# Substitutions in a nanobody against a GIY-YIG domain-containing protein

The target was a GIY-YIG domain-containing protein from the Microgenomates group.

Target sequence: MPFFIYILRTSSNTLYVGQTNNLEKRLKEHRKSSLKSAKYLRYFSSFALVYSEKYQTRKEAVTREIQLKSWTKAKKEALVNSKSTLSNQKAPRGK

Starting nanobody: EVQLVESGGGLVQPGGSLRLSCAASGFTFDIYSMGWFRQAPGQEREFVALIRGFGGPTDYEDSAKGRFTISRDNAKNTVYLQMNSLKPEDTGVYFCAADLAGYRSESNYKYWGQGTQVTVSS

In silico complex, binder last:
């Protein structure tokens, strides 16, 4: 079962980092502003999935999530922009 | 079952316009990014345009900028590609695709339609 890290861009142009083993289900929870959705996202009218990475193990995904949460917004923006503007298929290896 | 059904293709003269539609079903449309790709005979499928879910941004390949407009109607579960100022090199089969993240690479899209033919010829 794959594990994902993901980055959402909010309607206020902020970035939210999350981790899940079911990306579609998690996005549906965020969409509905349910109690299962992150509190932070419930304050915004909308958001978009702008980045994701897939890992084979939960440990790899959690490790990456922690790393990304420690980055400045500018560093996260650079990552998002490098992936979304290139025909680059190479996913980062888990570390 | 997920289905993506393209329509609106046809034969048009250079400089002409076409509007492609892609009707989607079987998934939560508004959280998915939608893309258009095209394939000429004997060529690899190439990225044309994408529009992200949740009213997110659009992106276009260089030759489409200023000529093509991607849009979506979440109430109708439909994505559109308005193509203006068409050129012979725009000829090909146009495919609708869906994925949560919506990158430019075709290998990242989970769902695909069957395609609609666009032919630009005098």
């Amino acid at each position: 079962m794959p594990f994902f890290i993901y980055i959402l861009r909010t309607s206020s142009n902020t970035l939210y980092v999350g981790q899940t083993n079911n990306l579609e289900k998690r996005l549906k929870e965020h969409r509905k502003s349910s109690l299962k959705s992150a509190k932070y996202l419930r304050y915004f009218s909308s958001f978009a999935l702008v980045y994701s990475e897939k890992y084979q193990t939960r440990k790899e995904a959690v490790t990456r999530e922690i790393q990304l949460k420690s980055w400045t917004k500018a560093k996260k923006e650079a990552l998002v922009n490098s992936k979304s503007t290139l025909s680059n298929q190479k996913a980062p290896r888990g570390k | 079952e997920v289905q993506l059904v393209e329509s609106g293709g046809g034969l048009v003269q250079p400089g002409g316009s076409l509007r492609l539609s892609c009707a989607a079903s079987g998934f939560t449309f508004d959280i998915y990014s939608m893309g258009w790709f095209r394939q000429a005979p004997g060529q690899e499928r190439e990225f044309v345009a994408l529009i992200r879910g949740f009213g997110g941004p659009t992106d276009y390949e260089d030759s489409a900028k200023g000529r093509f407009t991607i849009s979506r109607d979440n109430a109708k579960n439909t994505v559109y590609l308005q193509m203006n100022s068409l050129k012979p090199e725009d000829t090909g089969v146009y495919f609708c695709a869906a994925d949560l993240a919506g990158y430019r690479s075709e290998s990242n899209y989970k769902y695909w339609g069957q395609g609609t033919q666009v032919t630009v010829s005098s």

All structures and effects on binding described here came from computation, not measurement.

## Round 1: L100→W and S107→Y

The CDR3 substitutions L100→W and S107→Y were computed to be unfavorable, so the starting design remained the running best. Binder L100 had rested against target L23, E24 and L27, while S107 had no consistent partner. The variant could not be placed reliably; tryptophan may have been too bulky for this helical patch.

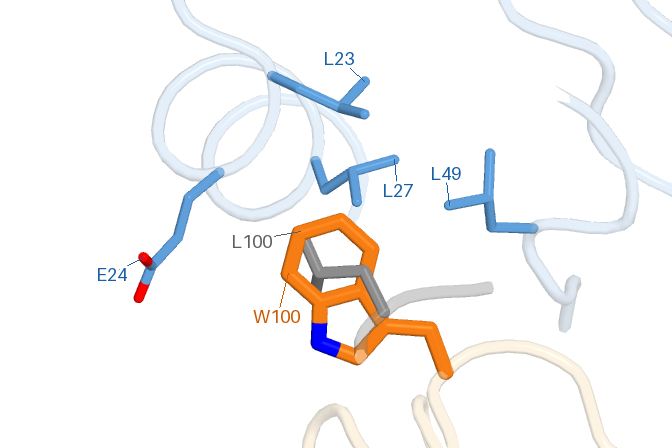
L100→W beside target L23, E24 and L27, with the old side chain gray, the new one orange and target residues blue. Throughout, dashed lines are the polar contacts of just the one model drawn; only those that persist from model to model count as bonds in the text.

## Round 2: F27→R and L100→F

Pairing F27→R in CDR1 with L100→F gave an unfavorable computed result, and neither was kept. Binder F27 had made no lasting target contact, and the new binding geometry was uncertain. A rigid ring at position 100 may have fitted target L23 and L27 less well than leucine, although arginine could also have disturbed CDR1.

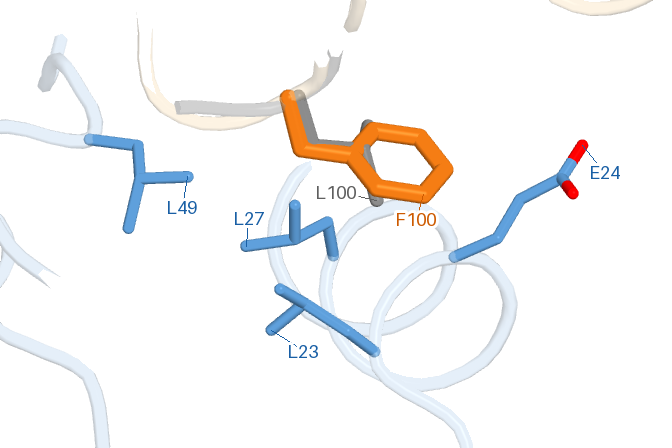
L100→F near target L23, E24 and L27.

## Round 3: Y32→A and A101→Q

Y32→A in CDR1 with A101→Q in CDR3 was computed to be unfavorable and was discarded. Binder Y32 had hydrogen-bonded to target E24, and A101 had touched target L49. No dependable pose emerged, but alanine could not supply tyrosine's hydroxyl, and glutamine brought a polar amide to a hydrophobic contact. Either could have contributed.

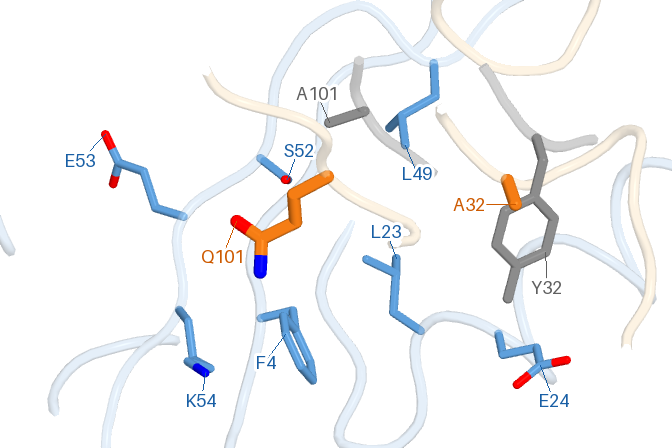
Y32→A and A101→Q with target residues including L23, E24 and L49.

## Round 4: G53→L and Y103→L

The computed effect of G53→L in CDR2 and Y103→L in CDR3 was unfavorable, leaving the running best unchanged. Binder G53 had only grazed target F47 and A48, whereas Y103 had lain against target K83 and hydrogen-bonded to the target's S52 backbone. The variant's placement was unresolved, but leucine's inability to form side-chain hydrogen bonds offered one explanation.

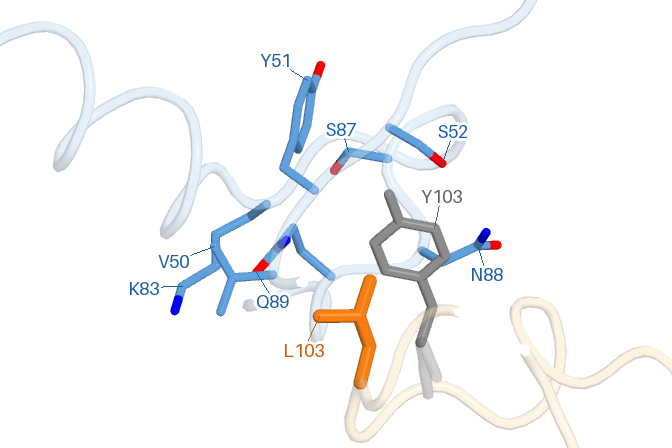
Y103→L near target Y51, S52 and K83.

## Round 5: R52→N, F54→V and A101→F

Together, R52→N and F54→V in CDR2 and A101→F were computed to be unfavorable and were dropped. Binder F54 had contacted target R31, F47 and A48, while R52 had brushed target L49, V50 and S84. Shorter CDR2 side chains or crowding by F101 at target L49 were possible causes, but the new pose was too uncertain to tell.

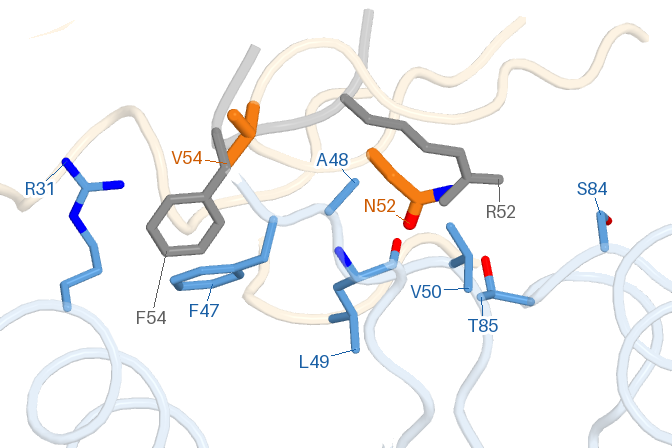
R52→N and F54→V beside target R31, F47, A48 and V50.

## Round 6: T28→A and Y32→F

The CDR1 pair T28→A and Y32→F was unfavorable in the computation and was not retained. Binder T28 had sat loosely by target E24, K28 and R31. Phenylalanine preserved the ring of Y32 but lacked its hydroxyl, suggesting that the hydrogen bond to target E24 mattered. That effect was not isolated, and the variant had no well-defined pose.

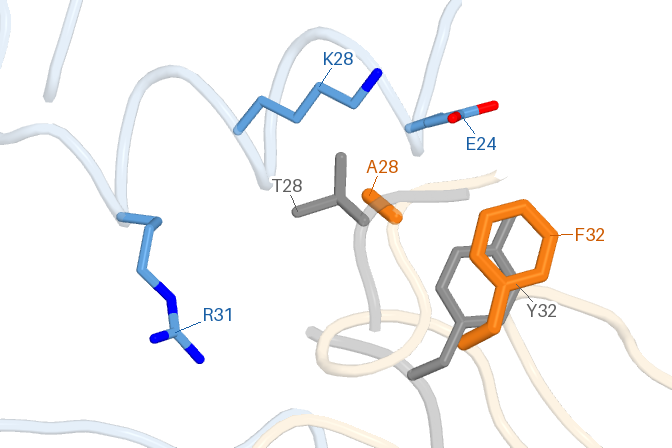
T28→A and Y32→F facing target E24, K28 and R31.

## Round 7: Y32→N and R104→P

Combining Y32→N with R104→P in CDR3 was computed to be unfavorable, and the running best stood. Binder Y32 had engaged target E24, and R104 had leaned on target T85; the new contacts could not be assigned. Asparagine may have been too short to reach E24, and proline may have distorted the loop.

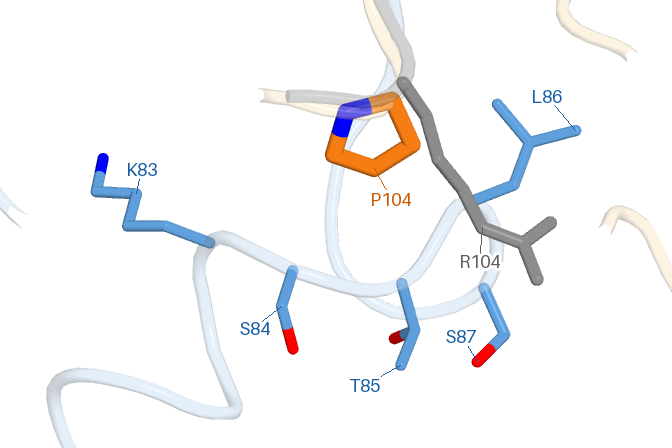
R104→P alongside target K83, S84 and T85.

## Round 8: F27→Y, R52→Y and F54→R

F27→Y, R52→Y and F54→R had an unfavorable computed effect and were set aside. Of the original residues, only binder F54 had made substantial contact, with target R31, F47 and A48. Arginine there may have been repelled by the like charge of R31, though no trustworthy pose was available to support this.

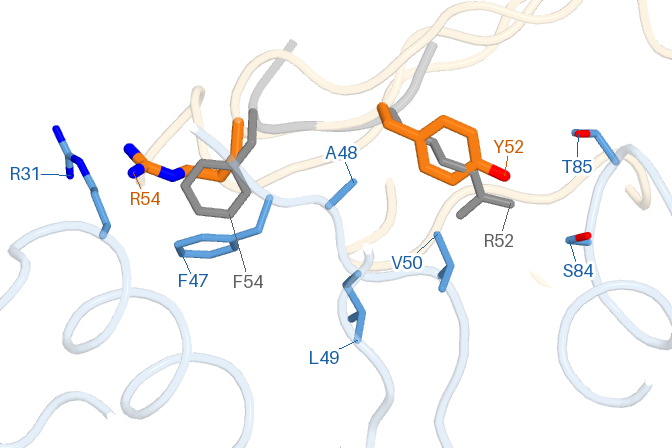
R52→Y and F54→R near target R31, F47 and V50.

## Round 9: T28→D and S107→Y

T28→D with S107→Y was computed to be about neutral and was not carried forward. Where binder T28 had been peripheral, the negatively charged D28 formed salt bridges with target K28 and R31. Binder Y107 reached target K90, but I31 lost contact with target R31. The tolerance of Y107 here pointed to L100→W as the likelier problem in round 1.

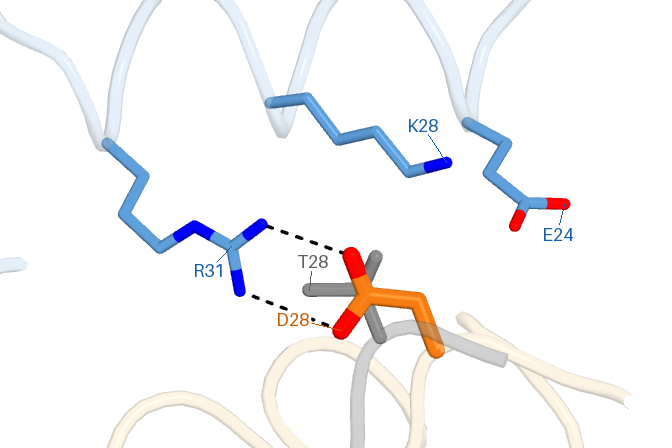
T28→D beside target E24, K28 and R31.

## Round 10: R52→I and Y103→E

The computation found R52→I with Y103→E unfavorable, so both were discarded. Binder R52 had been marginal to the interface, whereas Y103 had engaged target S52 and K83. The variant's orientation was uncertain. Glutamate might have complemented the lysine's charge, but probably could not replace tyrosine's reach and flat surface.

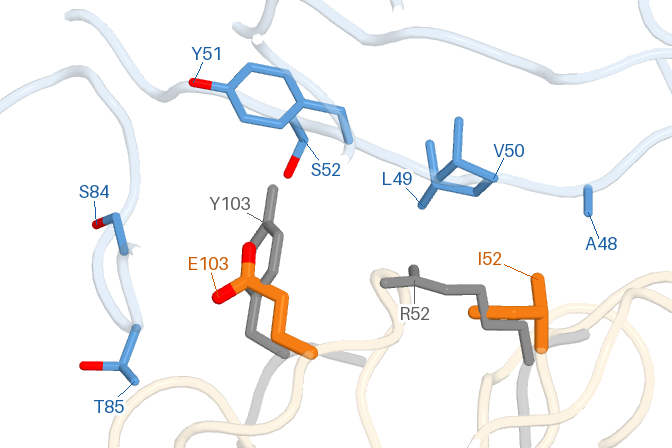
R52→I and Y103→E with target L49, V50, Y51 and S52.

## Round 11: F54→I, Y103→E and S105→Y

A variant carrying F54→I, Y103→E and S105→Y was computed to be unfavorable and was not kept. It removed the aromatic residues that had met target F47 and K83, and enlarged CDR3 residue S105, which had only skimmed target Q89. No reliable complex was obtained. Y103→E, shared with round 10, was a plausible but unproven cause.

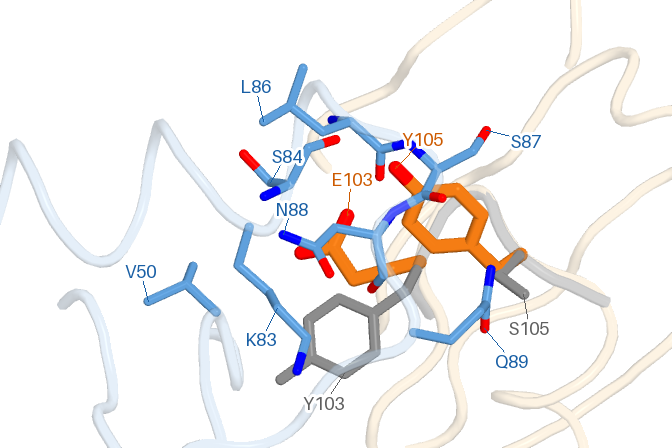
Y103→E and S105→Y, laid onto the earlier design's pose, near target V50, K83 and Q89.

## Round 12: I31→N and Y103→R

For I31→N in CDR1 with Y103→R, the computed outcome was unfavorable, and the starting design was still the running best. Binder I31 had nestled against target K28 and R31, whose long side chains offer nonpolar surface. Asparagine may have suited that surface poorly, and R103 may have been repelled by target K83, but the variant's contacts remained undetermined.

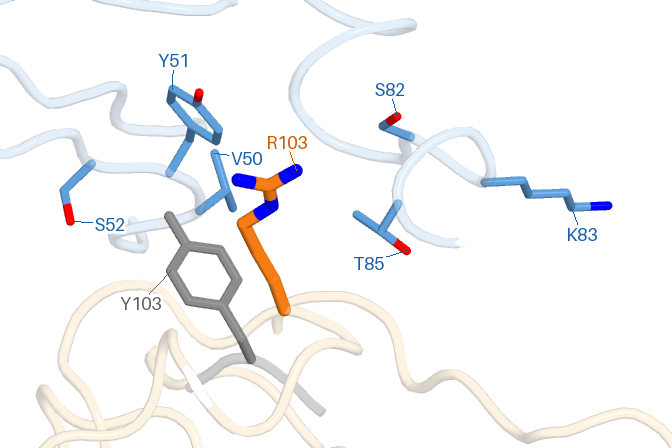
Y103→R beside target Y51, S52 and K83.

## Round 13: T28→S and N108→D

T28→S and N108→D made essentially no computed difference and were not adopted. Both positions had been at the fringe of the interface. Binder S28 now hydrogen-bonded to target E24 and K28, and D108 in CDR3 to target T85. However, the pose shifted, separating binder I31 from target R31, L100 from target L27, and Y103 from the target's S52 backbone. These losses apparently offset the gains.

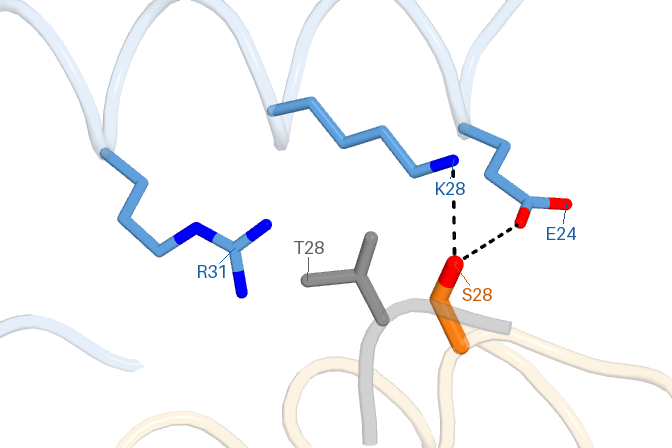
T28→S facing target E24, K28 and R31.

## Round 14: F54→L, G55→S and N108→S

F54→L, G55→S and N108→S were computed to be favorable and entered the running best. Binder L54 retained contact with target R31 and F47, while P57 took over contact with target A48. Unlike the former glycine, S55 lay against target S46 and F47, formed a backbone-to-backbone hydrogen bond with F47, and bonded further to the F47 and A48 backbone. Binder S108 made no persistent contact. Pairing of CDR2 with the target strand probably helped, although no substitution was tested alone.

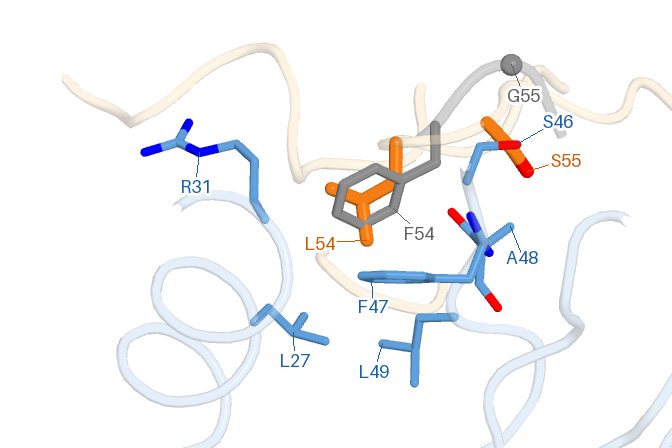
F54→L and G55→S with target R31, S46, F47 and A48.

## Round 15: L54→I and A101→V

Adding L54→I and A101→V produced a favorable computed change, and both joined the running best. Binder V101 kept alanine's contact with target L49 and extended to target Y51. Binder I54 stayed against target F47 but left R31, and S55 lost its contact with target S46 and its bond to A48. The modestly larger hydrophobic group at position 101 may have outweighed these losses. Isoleucine at 54, also present in round 11, was evidently acceptable in this setting.

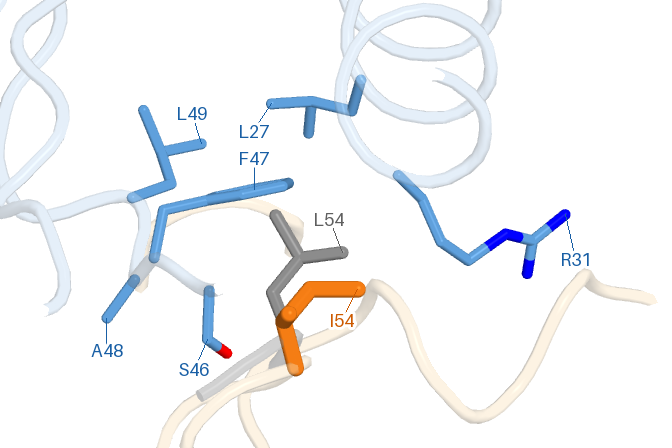
L54→I near target R31, F47 and A48.

## Round 16: G53→S, P57→Q and V101→I

G53→S, P57→Q and V101→I were computed to be strongly unfavorable and were rejected. Binder I101 spread across target L49, V50, Y51 and S52, but Q57 lost proline's contact with target A48, and S53 scarcely met the target. Binder R52 lost its contact with target V50 and its hydrogen bond to the L49 backbone, and I31 parted from target R31. The extra bulk at 101, or replacement of the loop-shaping glycine and proline, may have displaced CDR2.

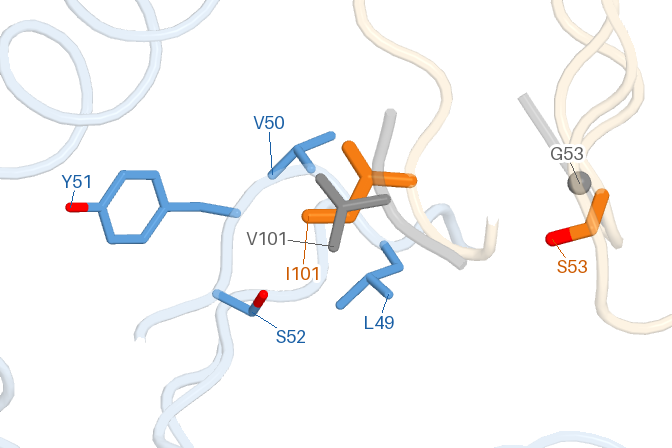
G53→S and V101→I with target L49, V50, Y51 and S52.

## Final design and target preferences

The best design was that of round 15, carrying F54→I, G55→S, A101→V and N108→S. It was computed to be far more favorable than the start, with moderate confidence in its predicted interface.

Final nanobody: EVQLVESGGGLVQPGGSLRLSCAASGFTFDIYSMGWFRQAPGQEREFVALIRGISGPTDYEDSAKGRFTISRDNAKNTVYLQMNSLKPEDTGVYFCAADLVGYRSESSYKYWGQGTQVTVSS

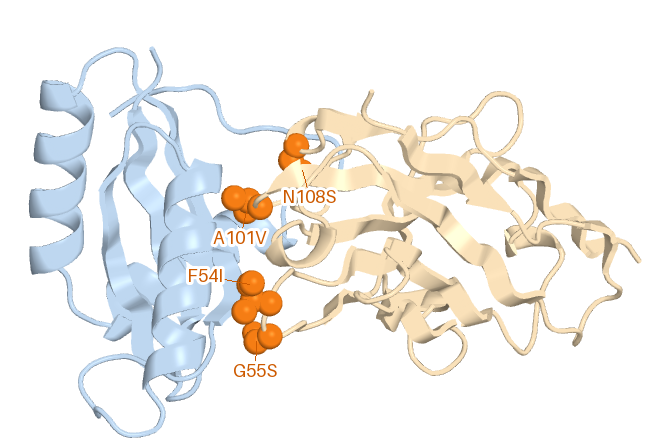
The final complex, with the target pale blue, the binder pale orange and side chains that differ from the start as orange spheres.

Along the target's F47–S52 strand, the predictions favored backbone hydrogen bonding flanked by medium-sized hydrophobic groups. The binder supplied serine at 55 and isoleucine at 54 against target F47, and valine at 101 against target L49 and Y51. Binder R52 and Y103 bonded to the strand's backbone, and P57 covered target A48. On the target helix, the favored design kept an acidic D30 for target R31, a hydrogen-bonding Y32 for target E24, and aliphatic side chains at 31 and 100.

The predictions disfavored variants with aromatic residues at binder position 100, residues larger than valine at 101, or replacements of Y32, R52, G53 or Y103, although each came with other substitutions. Added polar contacts from positions 28 and 108 brought no net predicted benefit when existing contacts were lost alongside them.